The surface this nanobody covers on its target, a DUF1841 family protein from Pseudomonadota, is built mostly from helices, with some help from loops. It presents methionines, leucines and aromatic rings alongside polar and acidic side chains. Every structure and binding effect described here is inferred by computation, not measured.

Target sequence: MNKYNPLKATEPEEWLACDESERMALINRFHLDSCADVPEGAENMHATVHLIVENQLAEGFESVSAAISKLVFQGMDRHEAIHAVGAVLSEEMFELYRGSNAQWDQNKYDKRLDKLSAMRWRKGKW

Starting nanobody: QVQLVESGGGLVQAGGSLRLSCAASGSIAYALIPGWYRQAPGKQRELVAAITIDGSINYADSVKGRFTLSRDNAKNTVYLQMNSLKPEDTAVYYCNVFHTREYWGQGTQVTVSS

Structure prediction before any mutation:
Amino acid sequence: MNKYNPLKATEPEEWLACDESERMALINRFHLDSCADVPEGAENMHATVHLIVENQLAEGFESVSAAISKLVFQGMDRHEAIHAVGAVLSEEMFELYRGSNAQWDQNKYDKRLDKLSAMRWRKGKW
Amino acid sequence: QVQLVESGGGLVQAGGSLRLSCAASGSIAYALIPGWYRQAPGKQRELVAAITIDGSINYADSVKGRFTLSRDNAKNTVYLQMNSLKPEDTAVYYCNVFHTREYWGQGTQVTVSS
Repeated sequence: MNKYNPLKATEPEEWLACDESERMALINRFHLDSCADVPEGAENMHATVHLIVENQLAEGFESVSAAISKLVFQGMDRHEAIHAVGAVLSEEMFELYRGSNAQWDQNKYDKRLDKLSAMRWRKGKW
Repeated sequence: QVQLVESGGGLVQAGGSLRLSCAASGSIAYALIPGWYRQAPGKQRELVAAITIDGSINYADSVKGRFTLSRDNAKNTVYLQMNSLKPEDTAVYYCNVFHTREYWGQGTQVTVSS
């Protein structure tokens, strides 16, 4: 794989054949070339969220692929759909630090992805 | 697949120190939450310390100032330095990372005698 384009679906076997440092380099190249509006100091976090969502898609996480397909059907491009899923992922990760016994809850993540829609995303109610 | 192996637990007197290590069998350079949890007998598992997605370190209030979390990405290892240990710190300590999915170690026993 010579180039990452979040607007297009990746081929799972091709993506997973790259090691993770190669995947990150491809993602970082995309962000650099597109002049992404990422706050200073957040570039690594933003790229890491892209990496995890793309890895989940390539590894066959049905909740993630269904959410991406739904958002694209509703008029979002694939790159923005990745951001919407990534926002849910990021919020679930931050919530782990707020509870004394919090741990990753896959069912909660899946349910929040099921509720995702283009309308809810635009309204900030995701 | 990532496997996590904790080490460094044991028996120590109150006021003593221990250093826990968590060695990962695969890369954790891009893990989102490399951290430590603990579970005392009869209690729910609780967060001790974690490196958040923004790179800051979050500590449970009960351990702030006594415990220090660190990460060595070159060695795929996360450390927990535990100082000024108290009997209340007695628990099984678990390493946890999120790397596309959640992974847990098997745990290491820490026992602090009074």

Residues are numbered sequentially along each chain, not by an antibody scheme. Each variant is made from, and compared with, the parent sequence, meaning the best design so far.

Q: In the binder's CDR1, Leu32 rests against target Thr48, Ile52 and Met93, and Ile33 against target Met93 and Tyr97. What happens if we swap leucine 32 to arginine and isoleucine 33 to glutamate?

A: The pair is predicted to be strongly deleterious, and the binder can no longer be placed reliably. Burying charges against a largely nonpolar patch is probably costly, though neither swap can be blamed individually.

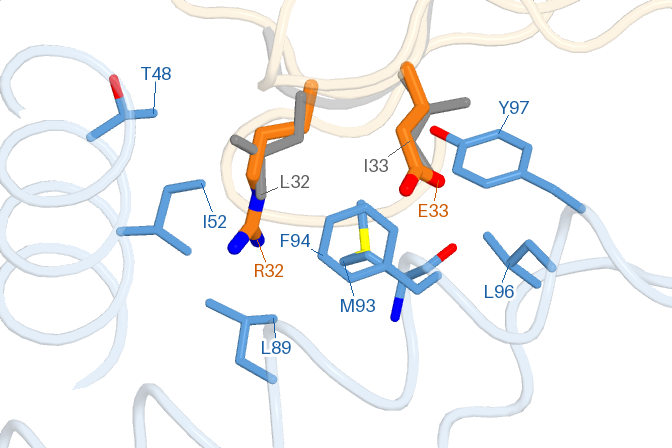
Leucine 32 to arginine and isoleucine 33 to glutamate, overlaid on the parent's pose, with old side chains gray, new ones orange and target residues, including Ile52, Met93 and Tyr97, blue. Throughout, dashed lines are the polar contacts of just the one model drawn; some don't hold up in repeat predictions, and the text doesn't count them.

Q: Binder Glu102, in CDR3, lies against target Trp104 and hydrogen bonds to its backbone. What about glutamate 102 to serine?

A: This is predicted to be strongly deleterious, with no dependable model of the complex. Serine is likely too short to maintain the contact with the tryptophan.

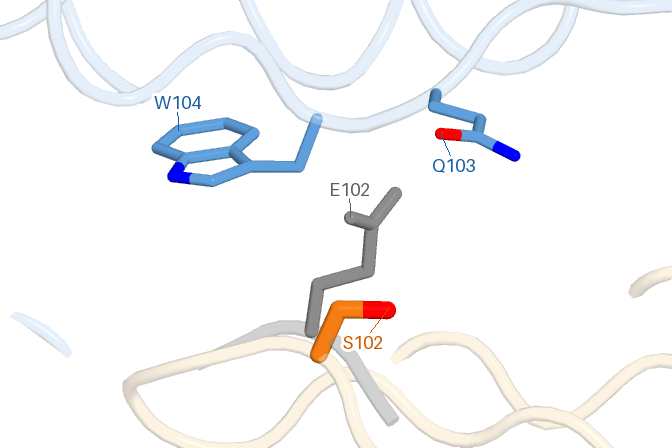
Glutamate 102 to serine, beside target Gln103 and Trp104.

Q: Binder Tyr30, in CDR1, covers target Glu20, Ser21, Met24 and Leu51, while Ile53 in CDR2 meets target Met45 and Phe94. How do tyrosine 30 to isoleucine and isoleucine 53 to tyrosine fare?

A: Together they are predicted to be deleterious. The binding geometry becomes uncertain, so we can only speculate that one site misses its broad ring or the other cannot house one.

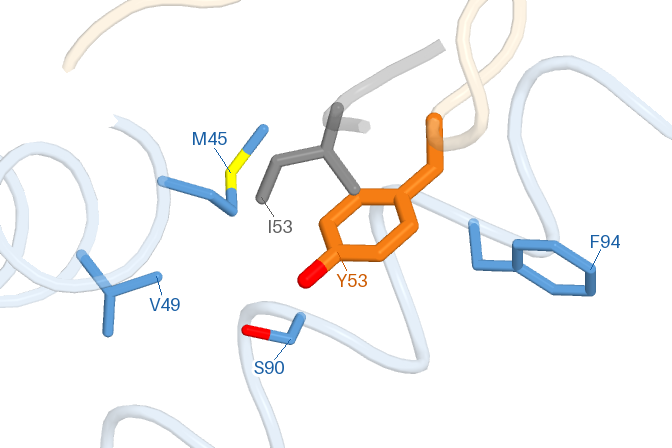
Isoleucine 53 to tyrosine, among target Met45, Val49, Ser90 and Phe94.

Q: Binder Ile33 touches target Met93 and Tyr97, and Asn58 in CDR2 hydrogen bonds to that tyrosine's backbone. What follows from isoleucine 33 to leucine with asparagine 58 to tyrosine?

A: The variant is predicted to be beneficial, and both swaps enter the parent sequence. Leu33 keeps the same partners and Tyr58 leans on target Tyr97, although binder positions 58 and 102 lose their hydrogen bonds. A better nonpolar fit around the target tyrosine may explain the gain, through either swap or both.

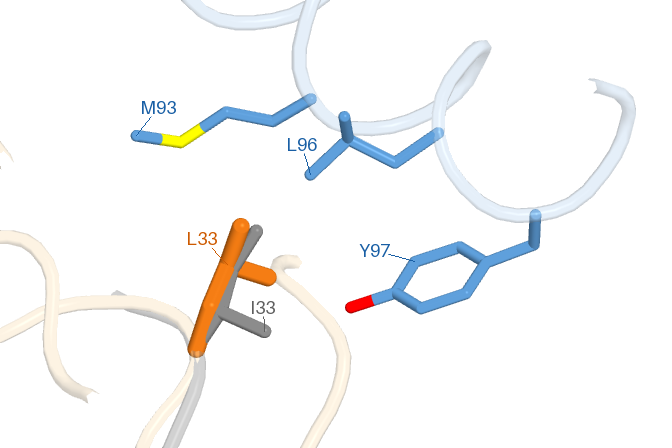
Isoleucine 33 to leucine, with target Met93, Leu96 and Tyr97.

Q: Asp54 in CDR2 contacts target Phe94, and Phe98 in CDR3 nestles among target Leu89, Met93 and Trp104. What if we swap aspartate 54 to glutamate and phenylalanine 98 to glycine?

A: The predicted effect is strongly deleterious, and no convincing arrangement emerges. Removing an entire aromatic side chain seems the likelier cause, but the longer acid could contribute.

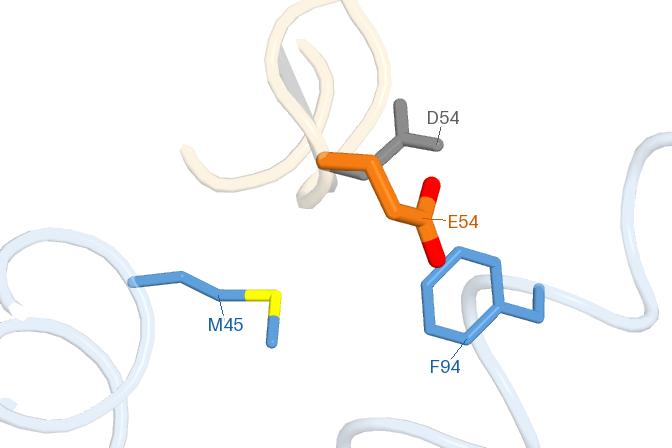
Aspartate 54 to glutamate, overlaid on the parent's pose near target Met45 and Phe94.

Q: Binder Leu32 sits against target Thr48, Ile52 and Met93, and binder Leu33 against target Met93 and Tyr97. What do leucine 32 to histidine and leucine 33 to glutamate do?

A: They are predicted to be strongly deleterious. His32 loses target Met93, and binder Ile53 loses target Ser90. Glu33 keeps its neighbours and adds a hydrogen bond to target Tyr97, which probably cannot repay the cost of stripping water from polar groups.

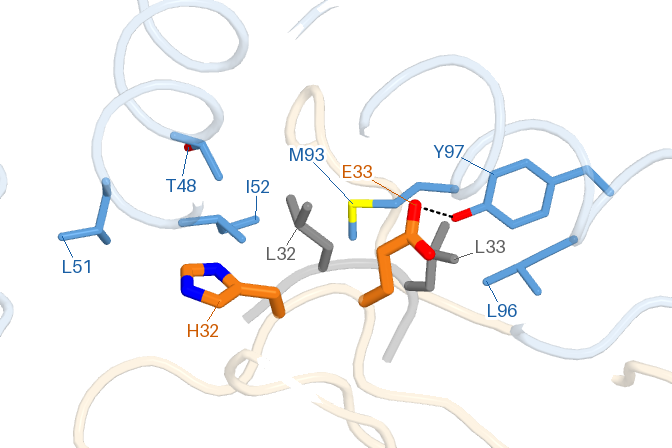
Leucine 32 to histidine and leucine 33 to glutamate, with target Thr48, Ile52, Met93 and Tyr97.

Q: Binder Tyr30 spans target Glu20, Ser21, Met24 and Leu51, near where binder Leu32 meets target Thr48, Ile52 and Met93. How about tyrosine 30 to tryptophan with leucine 32 to asparagine?

A: This combination is predicted to be strongly deleterious. Trp30 retains only target Glu20 and Ser21, and Asn32 merely grazes that glutamate. Binder Leu33 loses target Tyr97, while CDR2 picks up contacts with target Leu89 and Met45. CDR1 appears to slip from its hydrophobic seat.

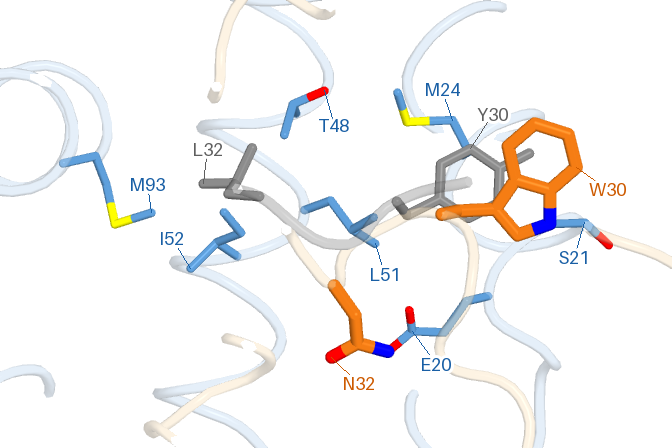
Tyrosine 30 to tryptophan and leucine 32 to asparagine, with target Glu20, Met24, Ile52 and Met93.

Q: Binder Thr52, in CDR2, rests on target Tyr97. What would you expect from threonine 52 to leucine?

A: The swap is predicted to be strongly deleterious. Leucine still touches the tyrosine, but binder Ile53 loses target Ser90. Extra bulk may nudge the loop, though the contacts hardly explain so large an effect.

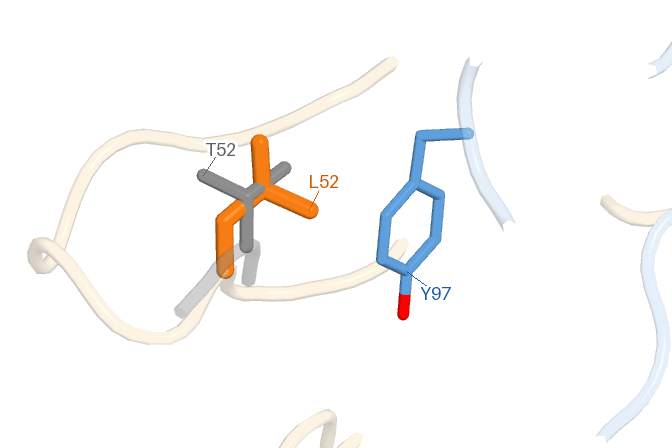
Threonine 52 to leucine, beside target Tyr97.

Q: His99 in CDR3 touches target Glu20 and hydrogen bonds to it. What comes of histidine 99 to lysine?

A: It is predicted to be beneficial, and the lysine joins the parent sequence. Lys99 forms a salt bridge with target Glu20. Elsewhere, binder Leu33 gains target Leu96 and binder Leu32 loses target Thr48. Lysine's flexible reach and dependable positive charge probably suit the carboxylate better than a mostly uncharged histidine does.

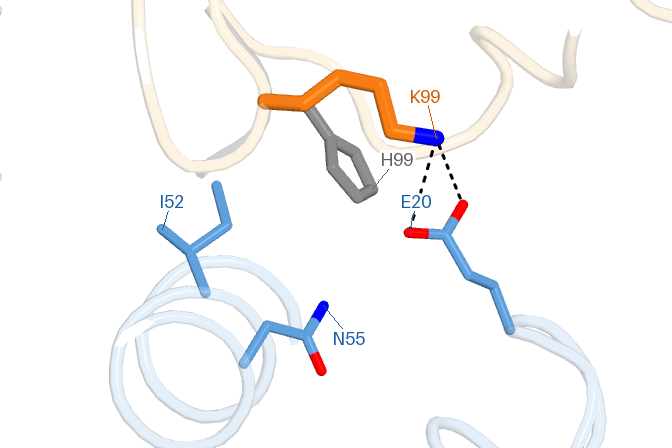
Histidine 99 to lysine, with target Glu20, Ile52 and Asn55.

Q: Binder Ile53 now contacts target Met45, Val49, Ser90, Met93 and Phe94, and its backbone hydrogen bonds to target Tyr97. What does isoleucine 53 to valine do?

A: The change is predicted to be neutral and is not carried forward. Valine keeps only target Met45 and Met93, so the contacts do not explain why it fares about as well.

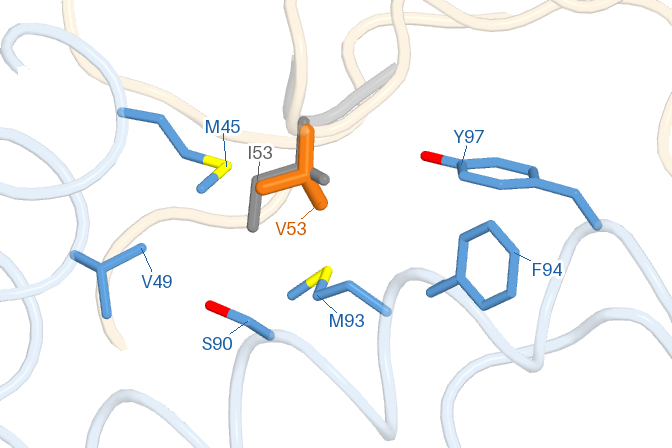
Isoleucine 53 to valine, among target Met45, Val49, Met93 and Phe94.

Q: Binder Ile53 has that same broad footprint, while binder Tyr58 now only brushes target Tyr97. What if isoleucine 53 to valine comes with tyrosine 58 to asparagine?

A: A strongly deleterious effect is predicted. Val53 holds only target Met45, and Asn58 touches target Tyr97. Binder Glu102 regains its hydrogen bond, but framework Tyr37 loses its bond to the backbone of target Ala102 and its contact with target Gln103. Since valine alone is tolerated, the swap at 58 is implicated, by itself or in combination.

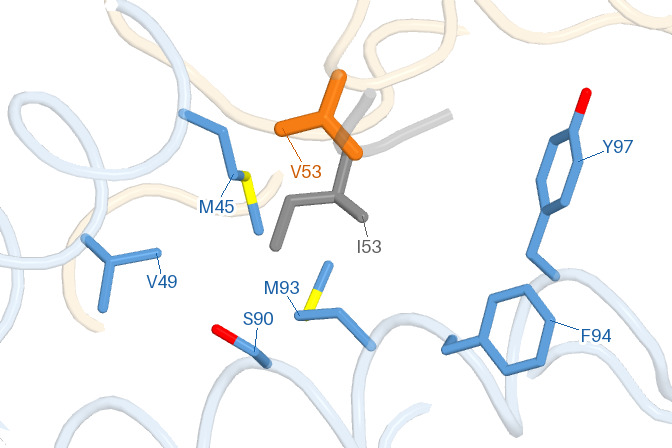
Isoleucine 53 to valine, with target Met45, Ser90, Met93 and Tyr97.

Q: Ser56 in CDR2 has no lasting contact with the target, and binder Tyr58 skims target Tyr97. How does serine 56 to arginine fare with tyrosine 58 to asparagine?

A: This variant is predicted to be deleterious. Arg56 finds no regular partner. Asn58 touches target Tyr97 and hydrogen bonds to its backbone, yet binder Tyr37 again loses target Gln103. Perhaps tyrosine at 58 helps seat the framework.

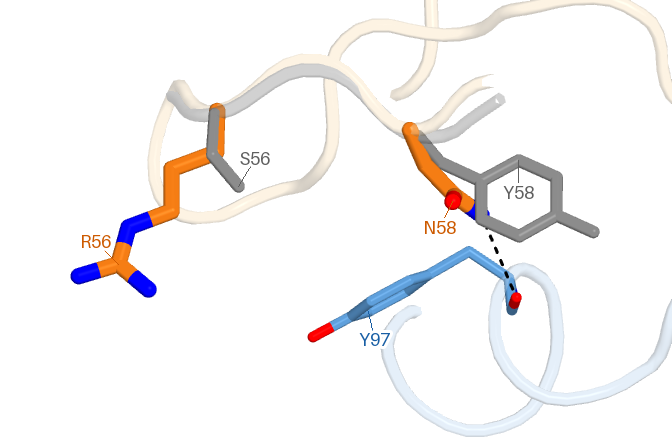
Tyrosine 58 to asparagine and serine 56 to arginine, with target Tyr97.

Q: Binder Thr52 still lies against target Tyr97. With Lys99 in the parent sequence, what does threonine 52 to leucine do?

A: Again it is predicted to be deleterious, though less severely. Leucine keeps the tyrosine contact, and binder Glu102 recovers its hydrogen bond to the backbone of target Trp104. These contacts do not account for the penalty, but the loop may prefer a small, polar residue here.

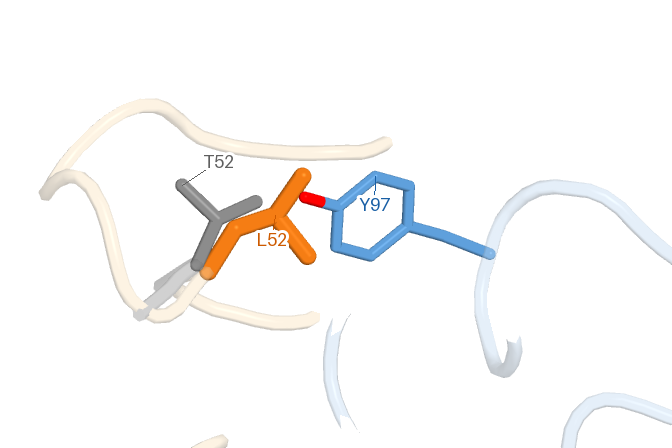
Threonine 52 to leucine, next to target Tyr97.

Q: Binder Ile53 occupies the patch around target Met45 and Phe94, and binder Phe98 meets target Leu89, Met93 and Trp104. What about isoleucine 53 to tryptophan plus phenylalanine 98 to histidine?

A: The two together are predicted to be strongly deleterious, leaving the binder's position unresolved. Tryptophan may crowd its site, histidine may be too polar for its surroundings, or both.

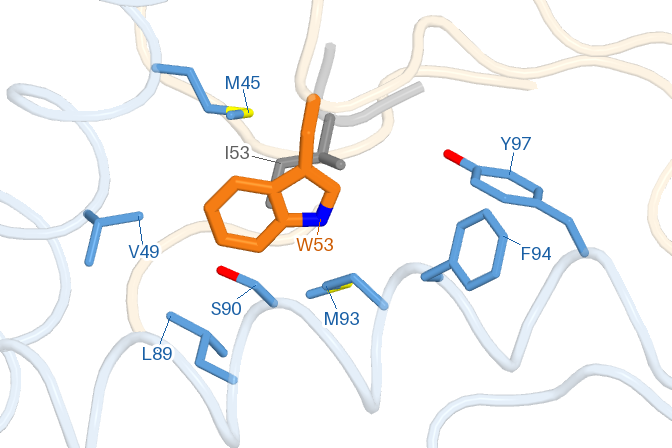
Isoleucine 53 to tryptophan, among target Met45, Val49, Met93 and Phe94.

Q: Binder Ser56 has no consistent partner on the target. What happens with serine 56 to arginine alone?

A: It is predicted to be neutral, and the parent sequence keeps serine. Arginine does not engage the target either, which probably explains the indifference. This points to losing binder Tyr58 as the likelier problem in the earlier pairing.

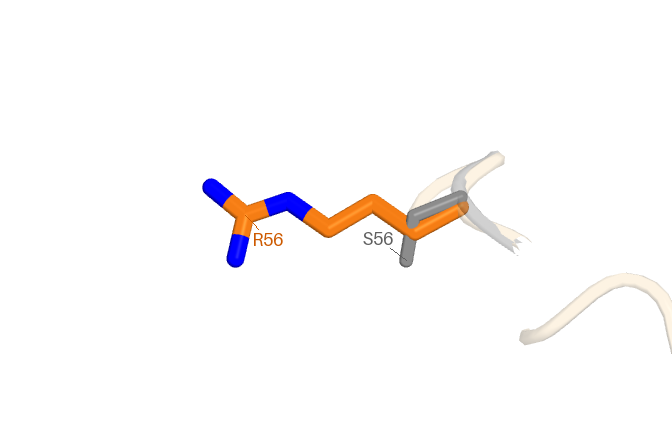
Serine 56 to arginine, with no target residue near enough to draw.

Q: Binder Phe98 sets its ring against target Leu89, Met93 and Trp104. How does phenylalanine 98 to valine fare?

A: Valine is predicted to be strongly deleterious, and the modelled complex becomes unreliable. Although hydrophobic, it is presumably too small to fill the space.

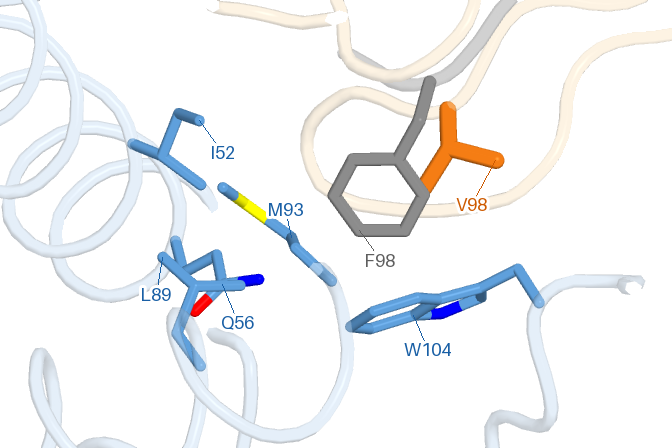
Phenylalanine 98 to valine, with target Leu89, Met93 and Trp104.

Q: And phenylalanine 98 to isoleucine, replacing that same ring beside target Leu89, Met93 and Trp104?

A: This too is predicted to be strongly deleterious, with no trustworthy placement. Hydrophobicity alone seems insufficient, and the site probably needs the ring's size and flat face.

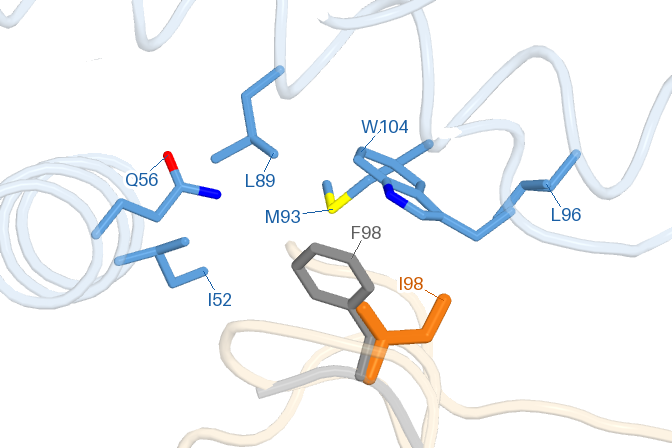
Phenylalanine 98 to isoleucine, with target Leu89, Met93, Leu96 and Trp104.

Q: Thr100 in CDR3 touches target Asn55, Gln56, Glu59 and Phe61, hydrogen bonding to the glutamine through its backbone and to the glutamate through its hydroxyl. What follows from threonine 100 to isoleucine?

A: The predicted effect is neutral, so threonine stays. Isoleucine keeps the same neighbours and the backbone bond but gives up the bond to target Glu59. Either the hydroxyl matters little, or added nonpolar surface may compensate.

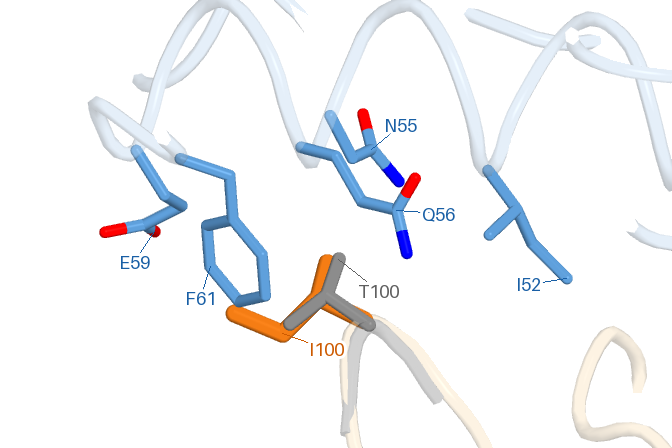
Threonine 100 to isoleucine, with target Asn55, Gln56, Glu59 and Phe61.

The best design overall carries isoleucine 33 to leucine, asparagine 58 to tyrosine and histidine 99 to lysine. Relative to the start, these are together predicted to be strongly beneficial, and the interface is modelled with confidence.

Final sequence: QVQLVESGGGLVQAGGSLRLSCAASGSIAYALLPGWYRQAPGKQRELVAAITIDGSIYYADSVKGRFTLSRDNAKNTVYLQMNSLKPEDTAVYYCNVFKTREYWGQGTQVTVSS

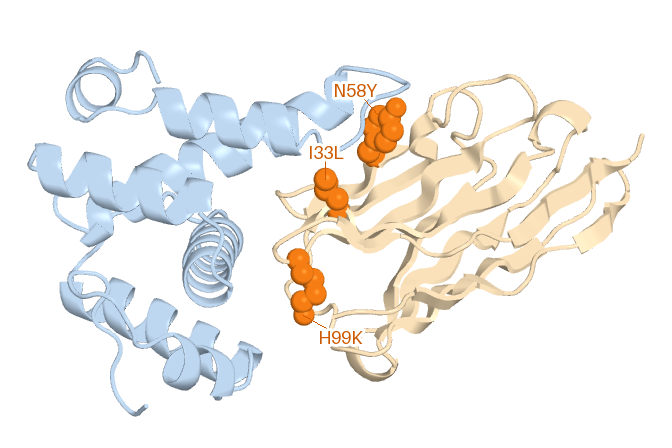
The whole final complex, with the target pale blue, the binder pale orange and the side chains that differ from the start as orange spheres.

What, then, does this target want from a binder? The predictions favor well-fitted hydrophobic side chains around target Met93 and Tyr97: phenylalanine at binder position 98 most clearly, leucines at 32 and 33, and isoleucine at 53, where valine alone is tolerated. They favor lysine at binder 99 opposite target Glu20, threonine over leucine at binder 52, glutamate over serine at binder 102, and probably tyrosine at binder 58, despite its light contact. Binder Tyr30 and Tyr37 extend the modelled interface, though neither is tested alone. Binder position 100 accepts threonine or isoleucine, and 56 serine or arginine.

The predictions argue against trading the ring at binder 98 for a smaller aliphatic side chain. On the evidence of paired swaps, they also disfavor charged or polar residues at binder 32 and 33, and possibly large aromatics at 53.